# Side-chain substitutions in a minibinder against an alpha/beta fold hydrolase

The target was an alpha/beta fold hydrolase from Gammaproteobacteria, possibly a single domain of the protein.

Target sequence: MQPNYSVVTRNNVTIHGSGSNVIMLAHGFGCDQQMWCHLLPYLVEKYKVVLFDYVGCGASDYSAYDTNRYATLDGYAQDVLDICEALNLKDVIFVGHSVSSMIGMRAAIQ

Starting minibinder sequence: MEEEPEEYGEPIYAVSRIFLVFAIDSDGGRVSIELYDPNGEVIARFFATDPEDPDAIEEFPQLIEQFIDMAVELQKERRQARRRLRRRRS

Predicted structure:
């Protein structure tokens, strides 16, 4: 019986910059959102940039890990969709490093 | 937004929350960027060979930024096209 807390907390979502065009940067395996630190300055002048940590990474809520949910990439893709829903994002340009590109594609087809 | 006709042969695009996916991979010192549409088809692919110096990091962000800028322009064009395709029939 878990208390309700937002997807923002679960995935340590952070928002940088502003604007009507939304870029989501998704870290690779073994990383967290800090891997984007050198790219971020180039983007925040023009775009709203959304970063997050997958559950089990960085400053995510590690207690949210669920063996069934994360047995395949679909669970991570659902988390991406949850973030988009929580922030009411649409037409997101998703930039995924390594395995995150596959996660992004699974999210995009849903 | 219209969704009447259900899924039958709908002539309008299905709009997902994610417009485009960039796959960034750096394996063996080689950087590749692949752009995928929402159906998982590769639209574009580029390879960048990093010279062996520390400035590679500086080059890499600029390349990614350029592709993101291009995707934003594509998104803008697609929105305009969709508005015209939303023929005002009826």
């Amino acid at each position: 019986m878990q208390p309700n807390y937002s997807v923002v907390t679960r995935n340590n979502v952070t928002i940088h910059g502003s604007g009507s065009n939304v870029i989501m940067l998704a870290h690779g395996f073994g990383c967290d959102q800090q891997m984007w630190c050198h790219l971020l300055p180039y983007l925040v002048e023009k775009y709203k940039v959304v970063l997050f940590d997958y559950v089990g990474c960085g400053a995510s809520d590690y207690s949210a890990y669920d063996t069934n949910r994360y047995a395949t990439l679909d669970g991570y893709a659902q988390d991406v969709l949850d973030i988009c829903e929580a922030l009411n994002l649409k037409d997101v340009i998703f930039v995924g490093h390594s395995v995150s590109s596959m996660i992004g594609m699974r999210a995009a087809i849903q | 937004m219209e969704e009447e006709p259900e899924e039958y042969g709908e002539p309008i695009y299905a709009v997902s929350r994610i417009f485009l996916v960039f796959a960034i991979d750096s394996d063996g010192g080689r950087v590749s960027i692949e752009l995928y549409d929402p159906n998982g088809e590769v639209i574009a692919r580029f390879f960048a060979t990093d010279p062996e110096d520390p400035d590679a990091i500086e080059e890499f962000p600029q390349l990614i930024e350029q592709f993101i800028d291009m995707a934003v322009e594509l998104q803008k064009e697609r929105r305009q096209a969709r508005r015209r395709l939303r023929r005002r029939r009826s």

Every structure and binding outcome described here was predicted by computation, and none was measured.

## 1. S16R and Y36F

The first mutant combined S16R with Y36F, and predicted affinity rose. In the binder's first helix, Ser16 had only grazed target Asp91, while the longer arginine brushed both Asp91 and Ala108. On the binder's second strand, Phe36 rested against target Met105 as the tyrosine had. Binder Ile24 lost its contact with target His97.

A positive charge near an aspartate may have helped, as may a less polar ring beside a methionine, but neither substitution was tested alone. Both were carried forward in what became the current lead.

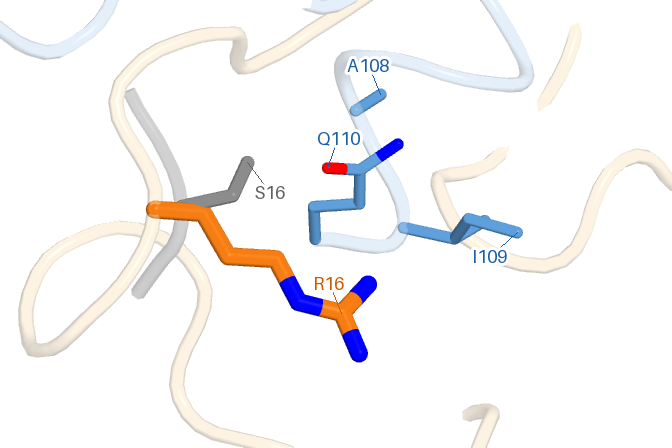
The S16R site, with the old side chain in gray, the new one in orange, and target Ala108, Ile109 and Gln110 in blue. In every panel, a dashed line is a polar contact in that particular model; the text follows the consensus of the predictions, so the two can differ.

## 2. Q75V

With Q75V, computed binding stayed about level. Gln75, in the binder's second helix, had lain against target Asp91 and hydrogen-bonded to its backbone. Valine has no polar side-chain group for that bond and leaned on target Ile93 instead. Hydrogen bonds also appeared from binder Leu20 and Arg79 to the backbones of target Val92 and Ser20, respectively. The gains and losses may have cancelled out, and the current lead kept its glutamine.

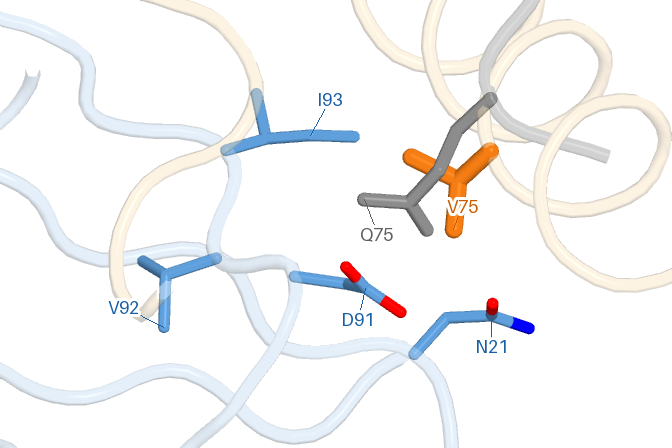
Q75V shown with target Asn21, Asp91, Val92 and Ile93.

## 3. F22I

The F22I mutant was superior to the current lead by the score. Position 22 lay in the binder's first strand, whose backbone paired with target Phe94 and Gly96. Isoleucine preserved those hydrogen bonds and the contact with target Val95, and it also reached Ile93. Nearby, binder Ile24 regained target His97, while binder Val21 lost target Ser101.

Beta-branched side chains favor strand conformations, and this one probably also nested better among the target's aliphatic residues than a flat ring did. F22I was kept.

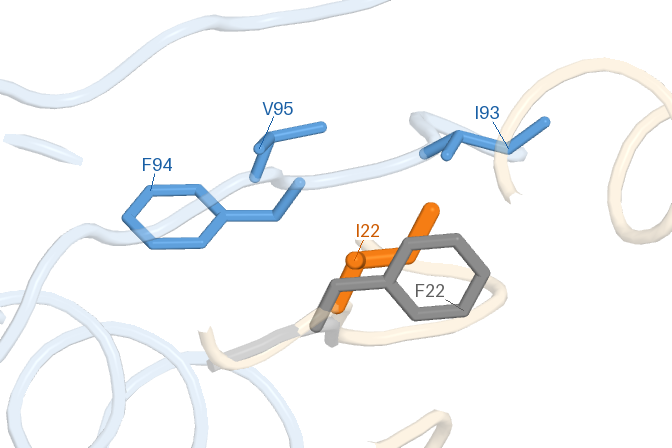
F22I beside target Ile93, Phe94 and Val95.

## 4. I64L

Predicted affinity fell with I64L. From the binder's second helix, Ile64 had touched target Leu39, and leucine reached Val95 as well. Binder Ile18 also picked up target Val92. However, binder Gln62 lost its hydrogen bond to target Tyr42, and binder Glu65 lost contact with target Leu43. Moving the side chain's branch point may have nudged the binder helix out of its fit against the target helix. Ile64 stayed.

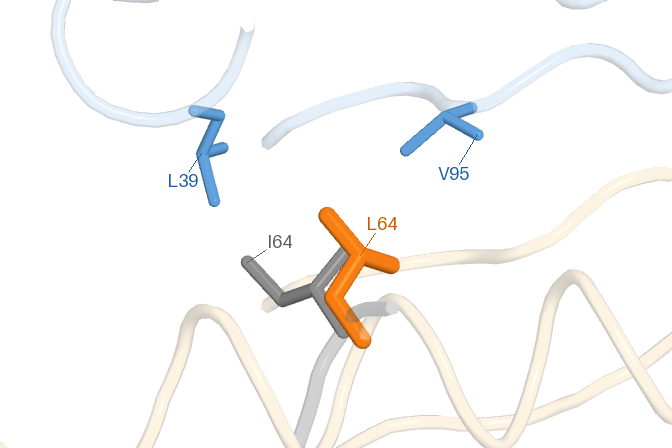
I64L with target Leu39 and Val95.

## 5. I24V

I24V left predicted affinity essentially unchanged. Ile24, in the binder's first strand, had nestled against target Trp36, Val95 and His97. Valine, shorter by a carbon, gave up those contacts but kept the backbone hydrogen bonds to target Gly96 and Ser98. Elsewhere, binder Leu20 gained a backbone bond to target Val92, and binder Arg82 lost its salt bridge to target Asp91. Backbone pairing seemed to matter more here than side-chain reach. The substitution was not adopted.

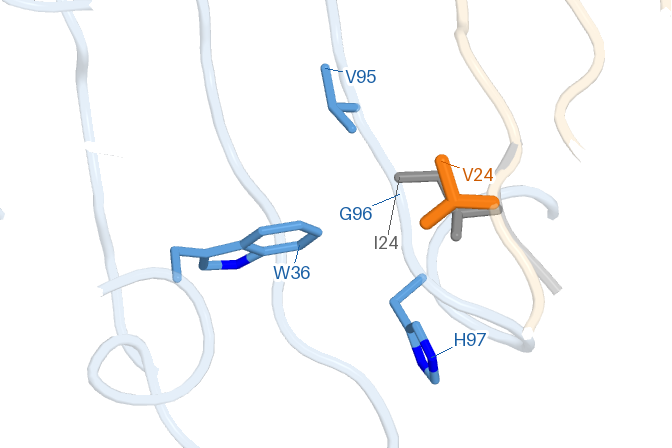
I24V near target Trp36, Val95, Gly96 and His97.

## 6. Q75N

The Q75N mutant was roughly equal to the current lead by the score. Binder Gln75 had been hydrogen-bonded to target Asn21 and the Asp91 backbone, and had touched Ile93. The shorter asparagine retained only the bond to Asp91, while binder Pro61 gained contact with target His38. Taken with the valine result, this suggested that glutamine's particular contacts were dispensable. The current lead was left as it was.

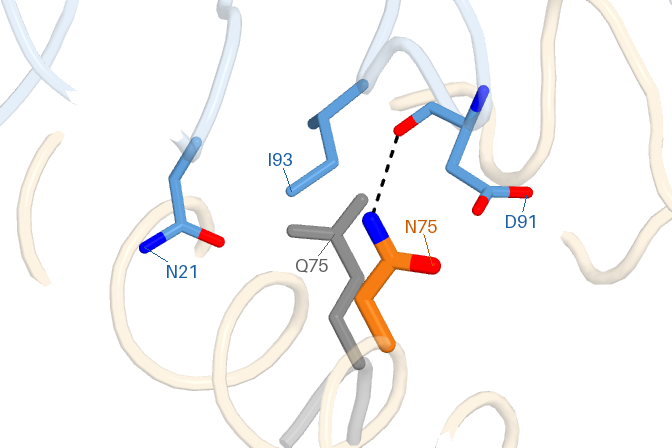
Q75N alongside target Asn21, Asp91 and Ile93.

## 7. P61F

Computed binding went down with P61F. Pro61, in the binder's second helix, had sat against target Leu39 and Tyr42. Phenylalanine kept both and added His38, yet neighboring binder Gln62 lost its hydrogen bond to target Tyr42, as it had with I64L. The bulky ring may have displaced that neighbor, or proline's rigid backbone may have helped shape the early part of the helix. Proline was retained.

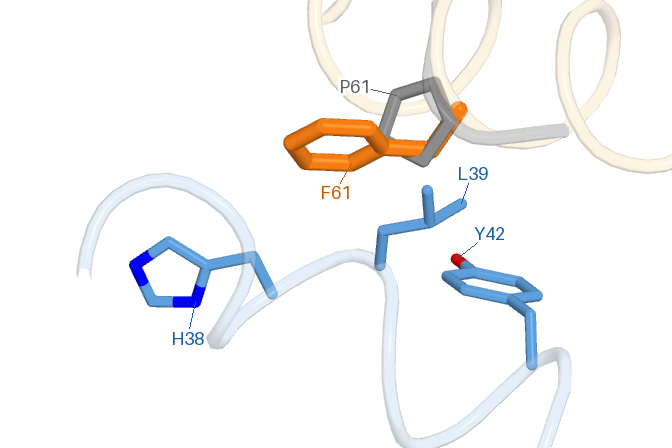
P61F with target His38, Leu39 and Tyr42.

## 8. I18S

Next came I18S, and computed binding went up. Ile18, in the binder's first helix, had covered a hydrophobic patch formed by target Phe94, Ala107 and Ala108. Serine instead lay against target Asp91 and hydrogen-bonded to its side chain and backbone. Binder Phe19 meanwhile gained contacts with target Val80, Cys84 and Val92, while binder Arg16 and Arg17 lost their backbone bonds to Asp91.

The segment had apparently rearranged, with the small polar residue making way for the adjacent aromatic ring to cover the hydrophobic surface. This mutant became the current lead.

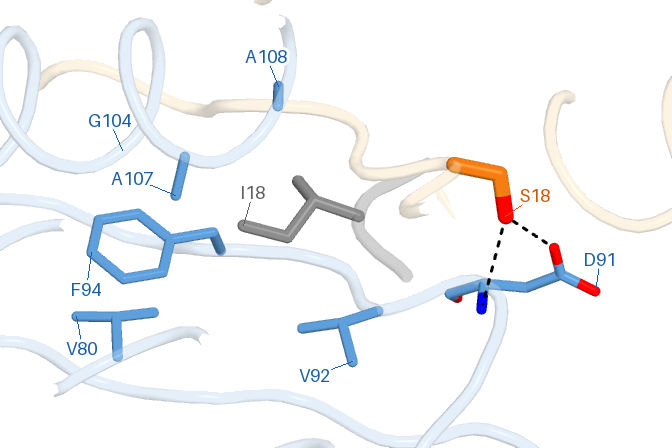
I18S among target Val80, Asp91, Val92, Phe94, Gly104, Ala107 and Ala108.

## 9. L20A

L20A proved inferior by the score. In the binder's first strand, Leu20 had paired with the backbone of target Val92 and Phe94 while its side chain lay on Ile93. Alanine maintained the pairing but no longer reached Ile93, and binder Ser18 reshuffled its bonds around target Asp91 and Val92. Loss of hydrophobic cover over the paired strands was a plausible cause, and leucine stayed.

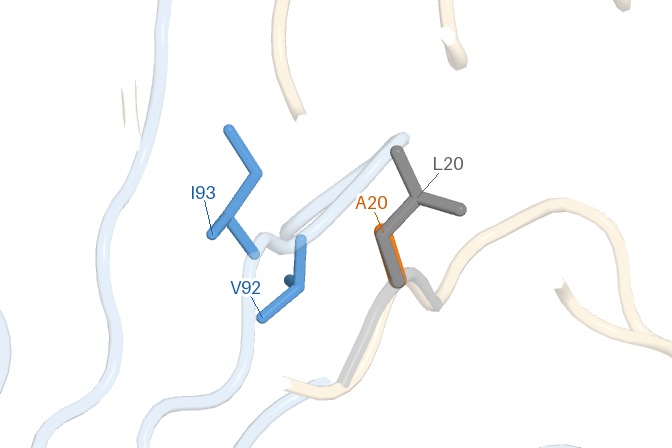
L20A next to target Val92 and Ile93.

## 10. A71L

With A71L, predicted affinity fell sharply. Ala71 faced target Ile93 from the binder's second helix, and leucine touched the same residue without finding a new partner. Binder Ser18 traded a hydrogen bond to the target's Asp91 backbone for one to Val92, and binder Gln75 lost its bond to the Val92 backbone.

These modest shifts did not explain so large a drop. Possibly the helix sat too close to the target strand to accommodate more than a methyl group. The substitution was discarded.

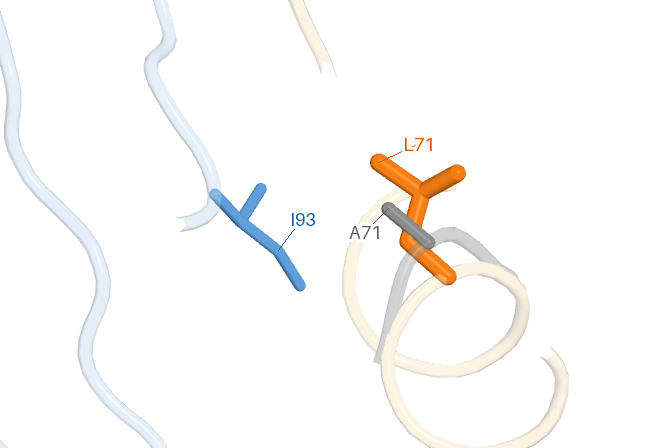
A71L and target Ile93.

## 11. I24F and E65I

Together, I24F and E65I made little difference to computed binding. Binder Phe24 kept isoleucine's contacts with target Trp36, Val95 and His97, added Gly96, and preserved the backbone pairing. In the binder's second helix, Glu65 had touched target Tyr42 and Leu43 and formed a salt bridge with Lys46. The uncharged Ile65 lost that bridge and lay against target Leu39 and Tyr42, while binder Pro61 and Ile64 lost contacts on the same target helix.

Both substitutions could have been neutral, or one could have offset the other. Neither was carried forward.

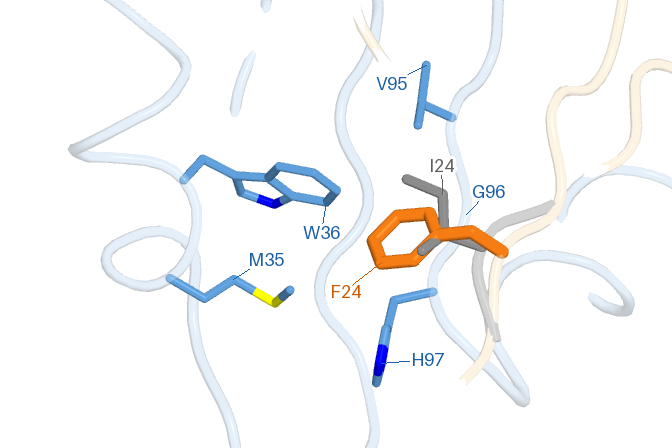
I24F with target Met35, Trp36, Val95, Gly96 and His97.

## 12. L20K

Predicted affinity fell when L20K was introduced. Binder Lys20 kept the backbone bonds to target Val92 and Phe94 and, unlike alanine, still reached Ile93. Binder Arg82 lost its salt bridge to target Asp91, and binder Ser18 and Gln75 lost hydrogen bonds to the target backbone. Reaching Ile93 was evidently not enough, and the alanine and lysine results together suggested a need for bulk that was also nonpolar. The current lead kept Leu20.

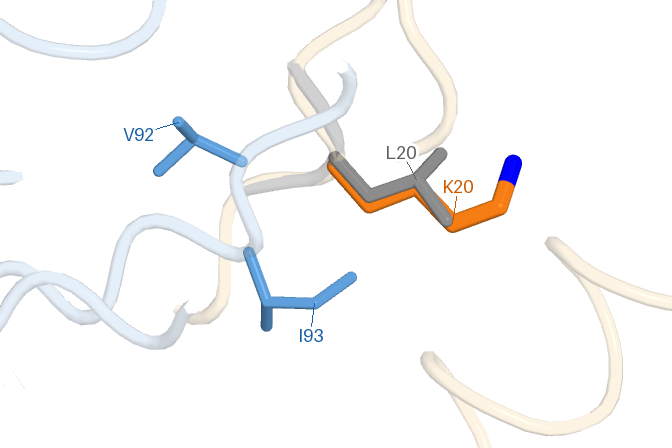
L20K beside target Val92 and Ile93.

## 13. A71V and R82Q

The mutant carrying A71V and R82Q was far inferior by the score. Binder Val71 touched target Ile93 as alanine had. Farther along the same helix, Gln82 made no lasting contact where arginine had formed a salt bridge with target Asp91. Binder Ser18 and Gln75 also lost hydrogen bonds to the target backbone, as with A71L.

Crowding at position 71 would fit both mutants, but its effect here could not be separated from that of the lost charge. Both substitutions were dropped.

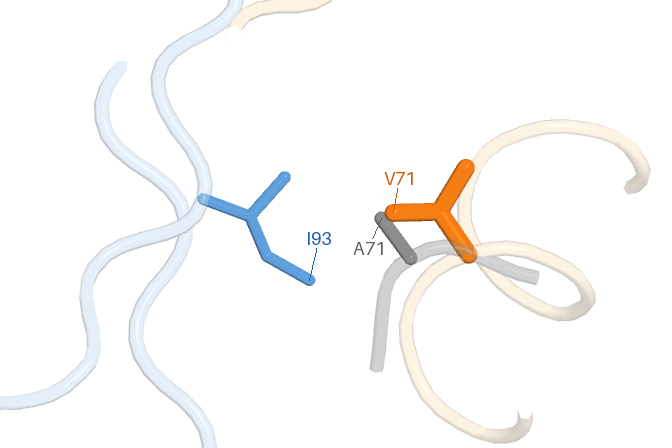
A71V facing target Ile93.

## 14. A23G

Predicted affinity rose with A23G. In the binder's first strand, Ala23 had made only glancing contact with target Gly96 and Ser101, and glycine did the same. Binder Gln75 lost its hydrogen bond to the backbone of target Val92, so that bond was apparently not essential.

The contacts did not account for the gain, though removing the methyl group may have let the paired strands settle with less strain. Gly23 joined the current lead.

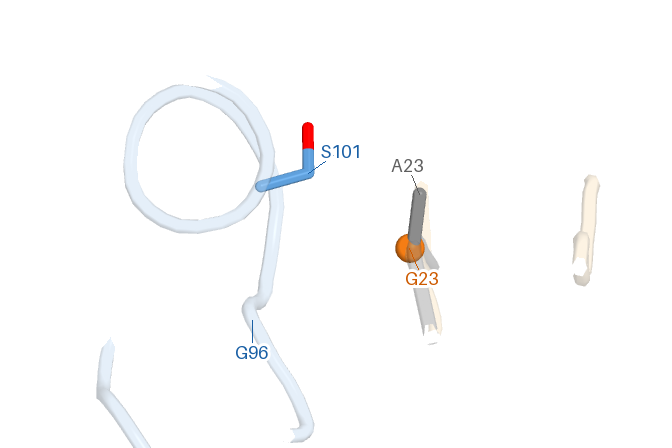
A23G near target Gly96 and Ser101.

## 15. S18I

S18I restored the starting residue, and computed binding went down steeply. Binder Ser18 had hydrogen-bonded to target Asp91, whereas isoleucine returned to target Phe94, Ala107 and Ala108. Binder Arg16 and Arg17 recovered their backbone bonds to Asp91, but binder Phe19 lost target Val80, Cys84 and Val92. This reversal supported the idea that Ile18 and Phe19 competed for one hydrophobic surface, which the ring filled better. Serine was retained.

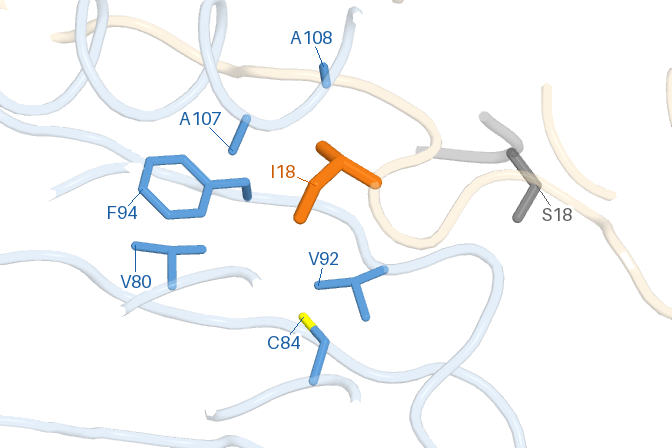
S18I, with the old binder overlaid on the new pose, and target Val80, Cys84, Val92, Phe94, Ala107 and Ala108.

## 16. R17A and S18I

Pairing R17A with S18I gave a mutant far inferior to the current lead by the score. Binder Arg17 had only skimmed target Ala108 and Gln110, while alanine touched Cys84 and formed backbone bonds with Asp91 and Val92. Binder Ile18 again exchanged serine's bond to Asp91 for the patch around target Phe94.

Binder Phe19 shifted toward target Asp91 and gained a backbone bond to Val92, but lost its packing against Val80, Cys84 and Val92. The extra backbone bonds apparently could not make up for displacing the ring. Neither substitution was kept.

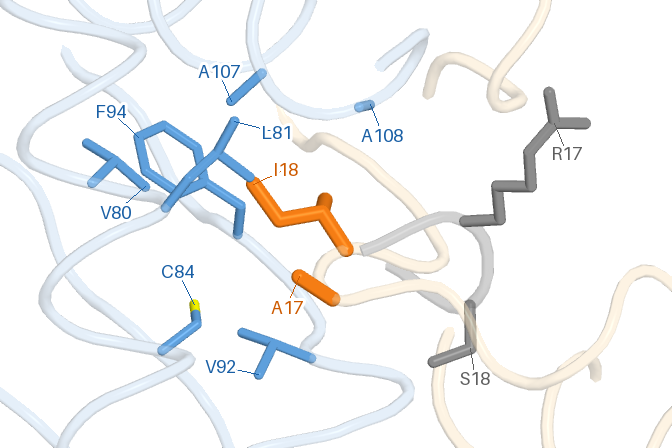
R17A and S18I, with the old binder superimposed on the new pose, and target Val80, Leu81, Cys84, Val92, Phe94, Ala107 and Ala108.

## The final design and what the predictions favored

The best design overall was mutant 14, carrying S16R, I18S, F22I, A23G and Y36F. It was far superior to the starting design by the score, and its interface was predicted with confidence.

Final sequence: MEEEPEEYGEPIYAVRRSFLVIGIDSDGGRVSIELFDPNGEVIARFFATDPEDPDAIEEFPQLIEQFIDMAVELQKERRQARRRLRRRRS

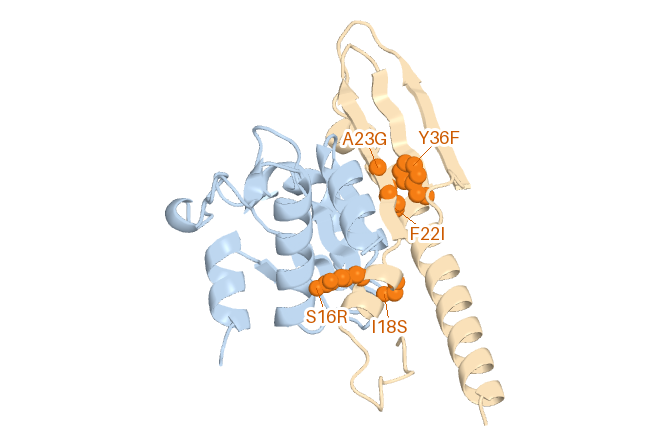
The whole final complex, with the target in pale blue, the binder in pale orange, and side chains that differ from the start as orange spheres.

The predictions favored a binder strand that extended the target's sheet, with binder positions 20, 22 and 24 hydrogen-bonded to the target backbone from Val92 to Ser98. Along that strand, they preferred a sizeable nonpolar leucine at 20, isoleucine over phenylalanine at 22, and glycine over alanine at 23. Position 24 tolerated a smaller hydrophobic residue. Just before the strand, they favored a small polar serine at 18 beside target Asp91, with the aromatic binder Phe19 covering target Val80, Cys84, Val92, Phe94, Ala107 and Ala108. Binder Arg16 and Phe36 were supported only as a pair.

The binder's second helix supplied much of the remaining interface. The predictions preferred its Pro61 and Ile64 against target Tyr42 and Leu39, and a small Ala71 opposite target Ile93. Binder Ile68 and Val72 added nonpolar contacts, Glu65 and Asp69 paired with target Lys46, and binder Arg79 and Arg82 paired with target Asp91, although none of these six was tested alone.

In the binder, the predictions argued most strongly against isoleucine at 18 and extra bulk at 71. They also disfavored alanine or lysine at 20, phenylalanine at 61 and leucine at 64, even though the last two touched more of the target than the residues they replaced.